# Tuning a nanobody against a tail assembly chaperone

The target was a tail assembly chaperone, or possibly one domain of it, and the binder was a 126-residue nanobody.

Target sequence: MPYVIRNADGEIAGLFEQPQDGRAEEFLPDDAAEVVAFVNPPISAAYTIGKSTPWRRMSDDEVADVDAAMQAAPLKQRRLYEAASYIGTEDELFDTLKAVLSTVLSPGRADELLAPEE

Starting nanobody: QVQLVESGGGLVQAGGSLRLSCAVSGRITGNIDVGWFRQAPGKEREFVATIDWSGGSTLYADSVKGRFTISRDTAKNMVFLQMNSLKIEDTALYYCAVDYNLWGISPRDESGYVYWGQGTQVTVSS

Here is the predicted structure of the unmutated complex.
Amino acid sequence: MPYVIRNADGEIAGLFEQPQDGRAEEFLPDDAAEVVAFVNPPISAAYTIGKSTPWRRMSDDEVADVDAAMQAAPLKQRRLYEAASYIGTEDELFDTLKAVLSTVLSPGRADELLAPEE
Amino acid sequence: QVQLVESGGGLVQAGGSLRLSCAVSGRITGNIDVGWFRQAPGKEREFVATIDWSGGSTLYADSVKGRFTISRDTAKNMVFLQMNSLKIEDTALYYCAVDYNLWGISPRDESGYVYWGQGTQVTVSS
Repeated sequence: MPYVIRNADGEIAGLFEQPQDGRAEEFLPDDAAEVVAFVNPPISAAYTIGKSTPWRRMSDDEVADVDAAMQAAPLKQRRLYEAASYIGTEDELFDTLKAVLSTVLSPGRADELLAPEE
Repeated sequence: QVQLVESGGGLVQAGGSLRLSCAVSGRITGNIDVGWFRQAPGKEREFVATIDWSGGSTLYADSVKGRFTISRDTAKNMVFLQMNSLKIEDTALYYCAVDYNLWGISPRDESGYVYWGQGTQVTVSS
């Protein structure tokens, strides 16, 4: 039976069992769509992933094909990739890498490789 | 990995015909182009023809239009270059190559092709 706190954008930022004066006085039932979404965030929620993580998830055969495709990239694309330590879902680099993985392997495999870290 | 093996080259008289084959193996996606390039002695490697693996659409260099036909057999993982009305100027080492079509690089531009075969020699005599 959660009481909720909302952030500046109006989204749920926390759940409490008891009202919190001045912070979490709004009650929503457990099955409210916003409560369910907060407890079970959508797959498309923003996150970051380590640059090495997709490579660690690949088989050696997949690594070879993805590497070959990336070596054909224009210099600017290679420099941007080299400069990053992490890849955020809202970065152009994430969209680029997703396109590469989807084309070289498959869209479903790209989603697996780019999934959030534990 | 994609691997490419060309065959079918040889010595032929001007006006004759040859059919080159490219056996494609490994991971083949529907998003690849398979192209033919050639390099004559003392010249830069140049584009000949390319075919989209899934859709079958083709592009040709102006110098070979109407004489050469690229085709593919997706069931056998083969790409072919039928070369008719051969000229002495067609003498070259012929390569097949694969491009993932990712970076907005023209399929006529060799820099987009990531896998290359060893080449097969075509020699056209007078």

The site comprised the target's helical residues Asp61, Ala64, Asp65, Ala68, Ala69, Ala72, Gln77, Val100, Thr103, Val104 and Leu105, plus loop residues Ala73 and Pro74. Numbering runs sequentially along each chain, with no antibody scheme. All structures and binding changes came from a computational model, and none was measured.

Each candidate was built on the current lead, initially the starting nanobody, and compared with it. Changes always refer to the binder.

## The CDR loops against the helices

The first candidate was Y100I+W103I, in CDR3. Tyr100 had rested on target Ala69 and Val104. Trp103 had hydrogen-bonded to the target's Ala69 backbone and lain against its Ala72, Ala73, Pro74, Gln77, Thr96 and Val100. The pair was a large predicted loss for binding, with no reliable pose. Isoleucine probably could not cover the same surface as these rings, though the two effects were not separated.

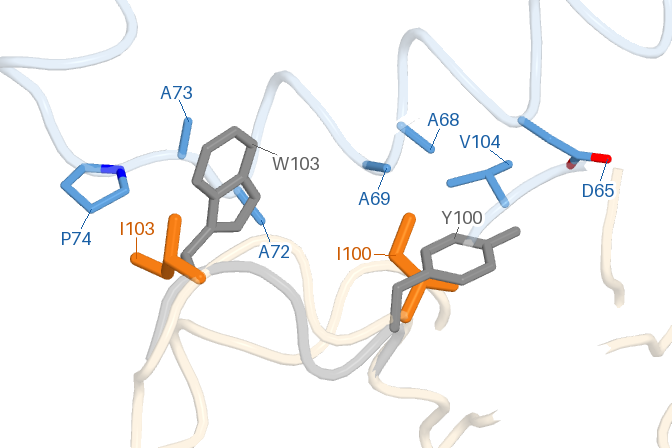
Y100I+W103I laid onto the earlier pose near target Ala69, Pro74 and Val104, with old side chains gray, new ones orange and target residues blue. Only one of the repeated predictions is pictured each time, with dashes for its possible hydrogen bonds; a bond that most other predictions lack is treated as absent in the text.

S111Y+V114A changed CDR3's Ser111, which grazed target Ala72, and Val114, which sat against target Ala68. It was predicted to weaken binding sharply. No dependable pose emerged. Tyrosine may have crowded the helix, or alanine may have left a gap.

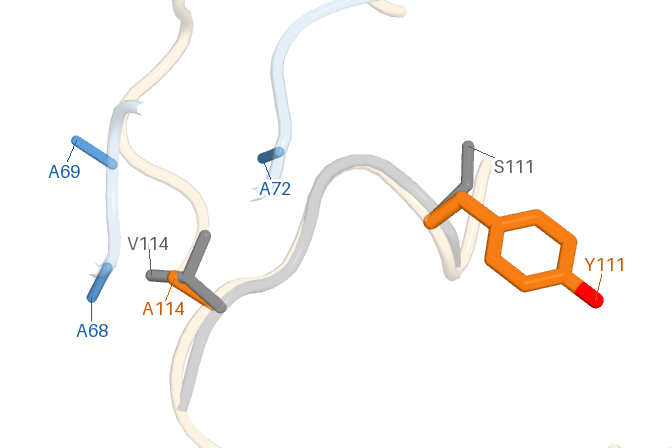
S111Y+V114A laid onto the earlier pose beside target Ala68, Ala69 and Ala72.

G112N+V114L changed the same valine along with Gly112, which brushed target Ala72. In simulations, this variant was predicted to bind far less favorably than the current lead and could not be placed with confidence. Either the loss of glycine's flexibility or leucine's longer reach could have been responsible.

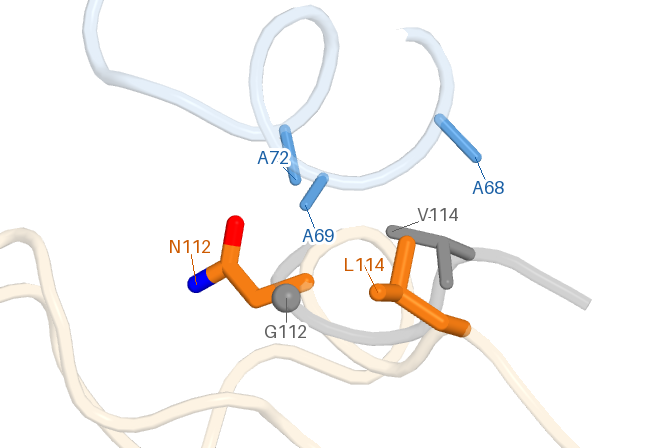
G112N+V114L near target Ala68, Ala69 and Ala72.

R27I+Y115V involved two polar contacts. CDR1's Arg27 had formed salt bridges with target Asp61 and Asp65 and touched Leu105, while CDR3's Tyr115 had hydrogen-bonded to target Asp65 and leaned on Ala68. The result was a heavy predicted loss, without a trustworthy pose. Neither new side chain could hydrogen-bond, which likely left the aspartates short of partners.

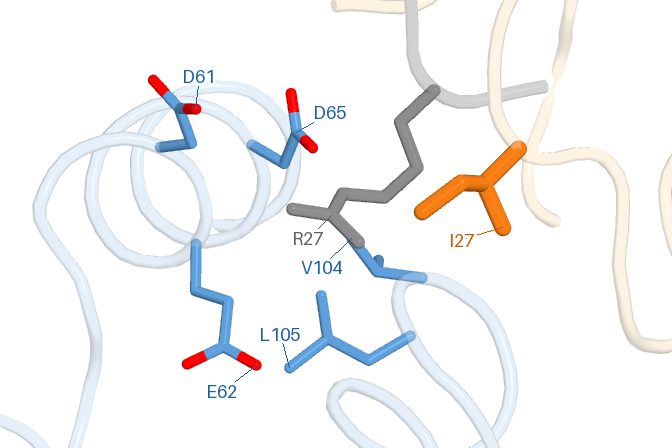
R27I near target Asp61, Asp65 and Leu105.

W103V alone replaced the tryptophan that reached from target Ala69 to Val100. It greatly weakened modelled binding, and the pose became uncertain. In this background, the interface apparently depended on the indole's broad surface or its hydrogen bond.

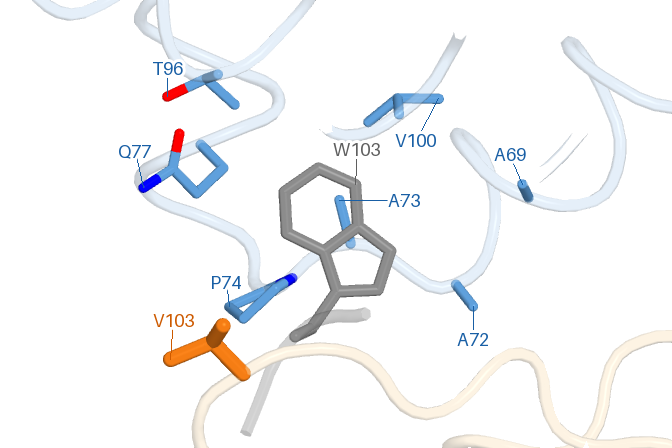
W103V laid onto the earlier pose among target Ala69, Pro74, Gln77 and Val100.

## CDR3 around the target's Ala68 to Pro74 stretch

D99R+I105V changed Asp99, which had no persistent target contact, and Ile105, which skimmed target Ala72. The variant was predicted to bind more favorably and became the current lead. Val105 settled against target Pro74, while Arg99 still had no steady partner.

CDR1 also adjusted. Thr29 moved its hydrogen bond from the target's Thr103 backbone to the Val104 backbone, and Asn31 gained a backbone-to-backbone bond with target Thr103. Thr29 stopped packing on target Val104, and Arg27 left target Leu105. The smaller valine may have seated the loop better, but the charge reversal could also have contributed.

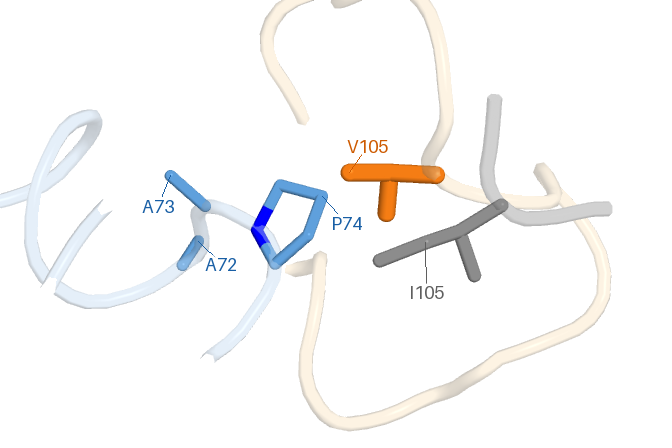
I105V beside target Ala72, Ala73 and Pro74.

V114I added one carbon to the valine on target Ala68. This was a major computed loss for binding, leaving no convincing pose. The fit against the helix seemed too close for extra bulk.

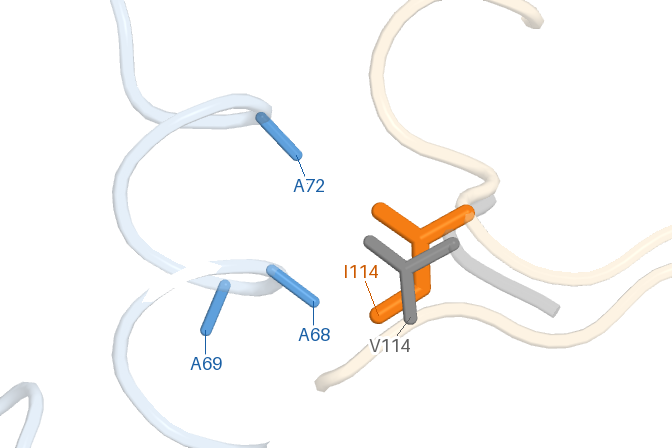
V114I facing target Ala68, Ala69 and Ala72.

N101Q lengthened a CDR3 amide that only just reached target Thr103. It strengthened predicted binding and was kept. Gln101 remained a marginal contact, but binder Val105 now also rested on target Ala73, suggesting an indirect effect on loop shape.

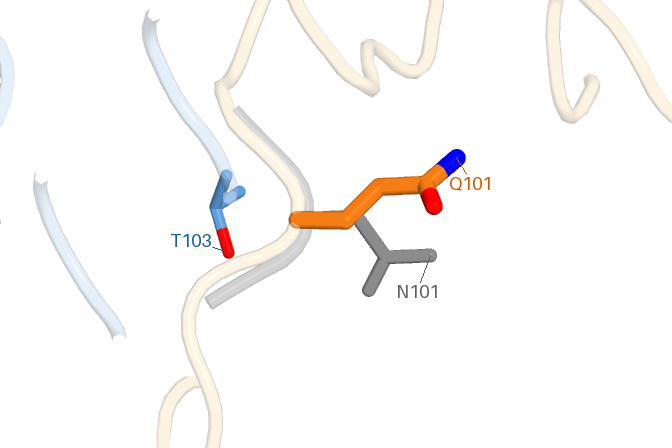
N101Q next to target Thr103.

S111N revisited the serine grazing target Ala72. In simulations, it was predicted to bind more favorably than the current lead, and it took that place. Asn111 made the same faint contact, so the contacts did not explain the gain.

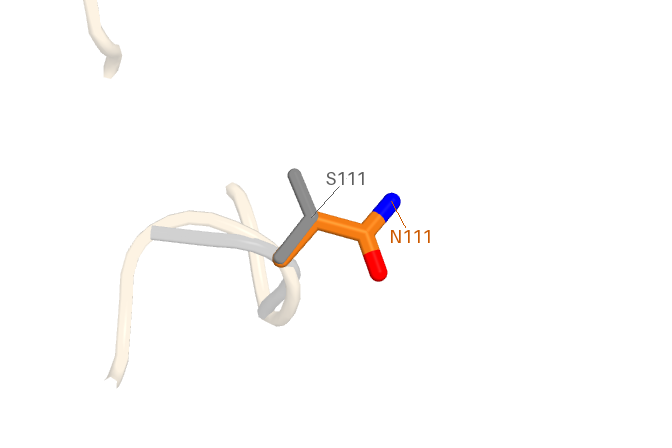
S111N, with no target residue close enough to be drawn.

## CDR1 and CDR3 around the target's Thr103 and Val104

N31Q+W103V changed CDR1's Asn31, bonded backbone to backbone with target Thr103, and Trp103, which by now only brushed target Pro74 and Gln77. The pair was a predicted gain for binding, and both changes were carried forward. Gln31 kept the backbone bond, and Val103 touched the same two residues lightly. W103V had been very costly earlier, but the tryptophan had since lost its extensive contacts, which probably made it dispensable.

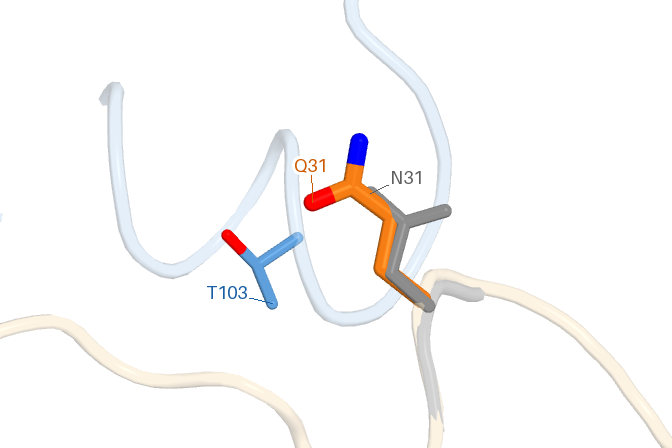
N31Q beside target Thr103.

Y100N replaced the ring lying across target Ala69 and Val104 with a small amide. It severely weakened computed binding, and no credible pose remained. Asparagine was presumably too short and polar to cover those nonpolar side chains.

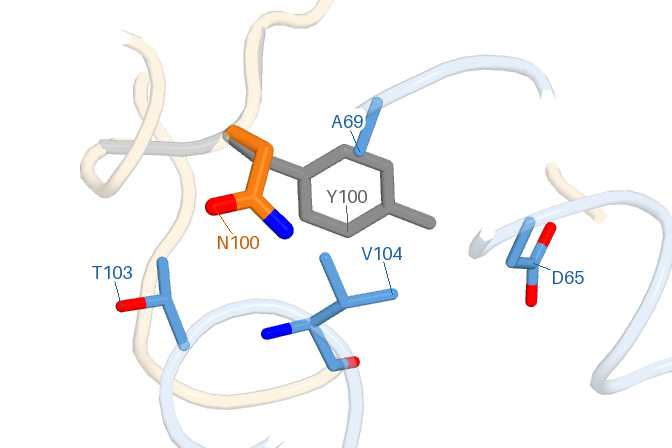
Y100N laid onto the earlier pose near target Ala69 and Val104.

Y100D put a carboxylate in place of the same ring. The modelled variant bound far less favorably than the current lead, again without a settled pose. A charge near target Asp65 could have hurt, but the neutral asparagine also fared badly, so lost aromatic packing was the simpler explanation.

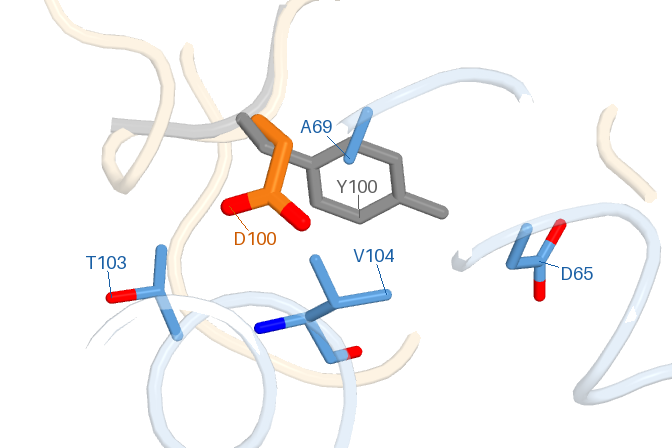
Y100D laid onto the earlier pose near target Asp65, Ala69 and Val104.

## The flanking helix contacts and loop backbones

V114I was tried again in the newer background, where Val114 still sat on target Ala68. It was a predicted loss, though a milder one than before. Ile114 kept the contact, but binder Leu102 came away from target Ala69. The extra carbon may have propped CDR3 off the helix.

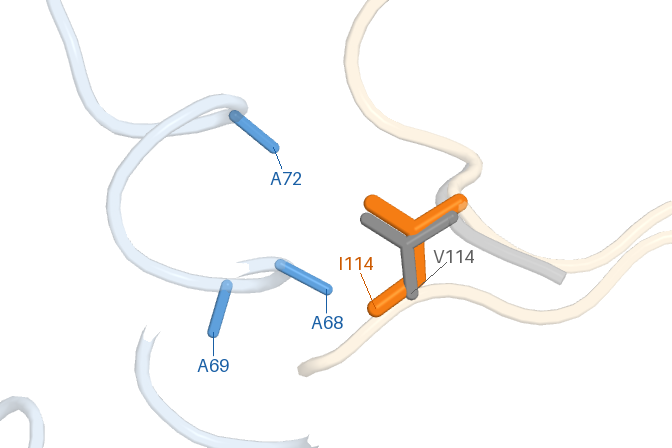
V114I against target Ala68, with Ala69 and Ala72 nearby.

T29D changed the CDR1 threonine hydrogen-bonded to the target's Val104 backbone. It was predicted to weaken binding greatly. The nanobody shifted to a different pose, and Asp29 had no lasting contact. The hydroxyl had probably donated its hydrogen to a backbone carbonyl, which a charged aspartate cannot do.

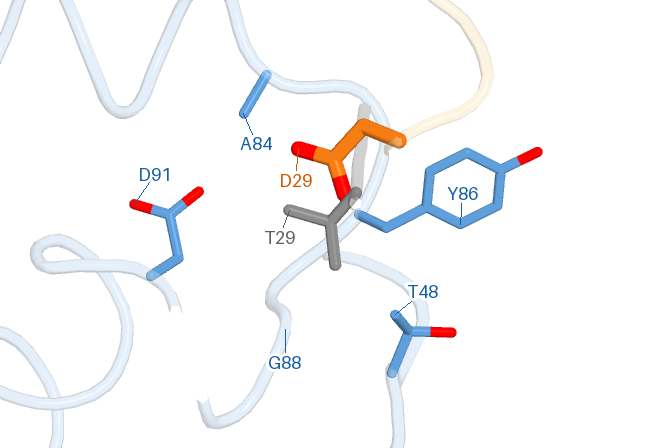
T29D, with the old binder laid onto the new pose, near target Thr48, Ala84, Tyr86, Gly88 and Asp91.

Q31N restored the original residue at the backbone contact with target Thr103. In simulations, it was predicted to bind about as favorably as the current lead, which stayed in place. The bond survived, as expected for one that uses no side-chain atoms. This suggested that the gain from N31Q+W103V came mainly from the valine.

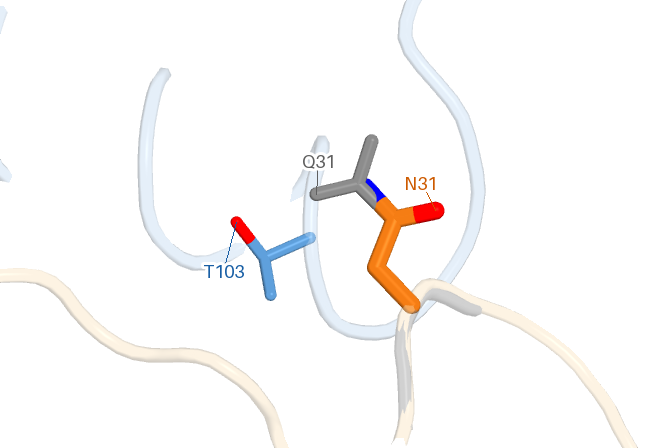
Q31N beside target Thr103.

Q31R+Q101L changed both glutamines near target Thr103, the first bonded through its backbone and the second in glancing contact. The pair was a computed loss for binding. Both contacts persisted, and binder Gly30 even added a backbone bond with target Val104. The contacts therefore did not account for the loss, and neither change could be singled out.

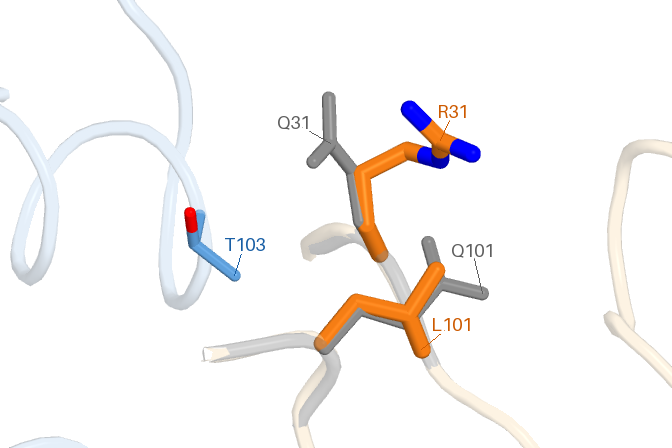
Q31R+Q101L around target Thr103.

G30A+G104I replaced two glycines. CDR1's Gly30 had lightly touched target Thr103, Val104 and Leu105, and CDR3's Gly104 had skirted target Pro74. The pair sharply weakened predicted binding and gave no reliable pose. One or both positions may have needed glycine's small size or backbone freedom.

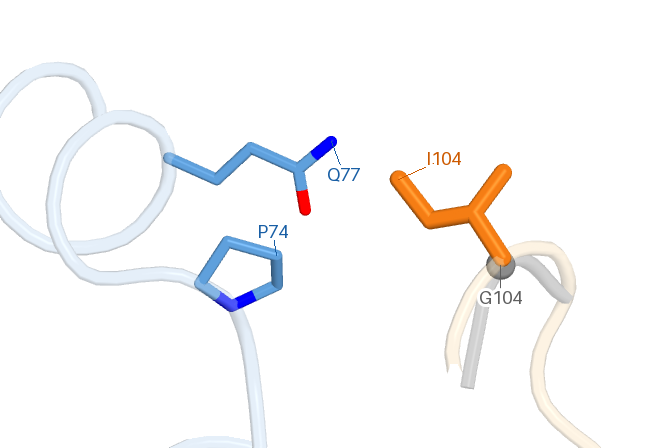
G104I near target Pro74 and Gln77.

## The resulting interface

The best design was N31Q+D99R+N101Q+W103V+I105V+S111N. It was predicted to bind far better than the starting nanobody, with a confidently modelled interface.

Final sequence: QVQLVESGGGLVQAGGSLRLSCAVSGRITGQIDVGWFRQAPGKEREFVATIDWSGGSTLYADSVKGRFTISRDTAKNMVFLQMNSLKIEDTALYYCAVRYQLVGVSPRDENGYVYWGQGTQVTVSS

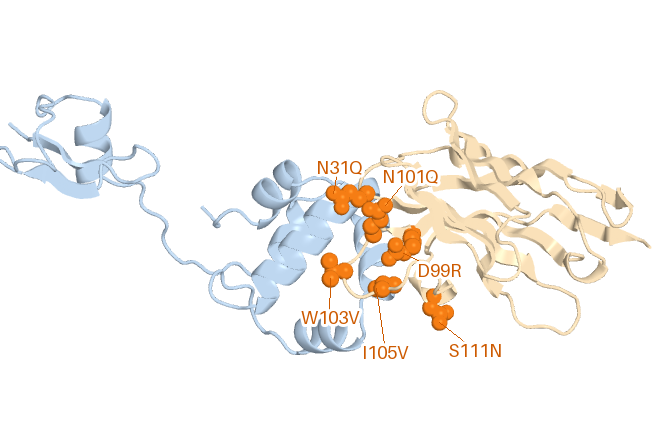
The whole final complex, with the target pale blue, the binder pale orange and side chains that differ from the start as orange spheres.

The predictions favored close nonpolar packing on the target's alanine-rich surface. Binder Tyr100 covered target Ala69 and Val104, and Leu102, never varied, lay on target Ala69, Ala73, Val100 and Thr103. Compact valines suited position 105, against target Ala73 and Pro74, and position 114, against target Ala68.

Polar contacts framed that patch. The predictions favored Thr29's hydroxyl at the target's Val104 backbone, while position 31 bonded to target Thr103 through its main chain and accepted either amide. Target Asp65 took hydrogen bonds from binder Tyr115 and the backbone of Gln1, which also rested on target Ala64. Binder Arg27 ended up packing on target Asp61 without its original salt bridges.

The models argued against small polar residues at binder position 100, extra bulk at 114 and aspartate at 29. On evidence from paired changes only, they also discouraged replacing the loop glycines or making 27 and 115 aliphatic. Position 103 depended on context: the predictions favored tryptophan while it was extensively packed, and valine once those contacts had faded.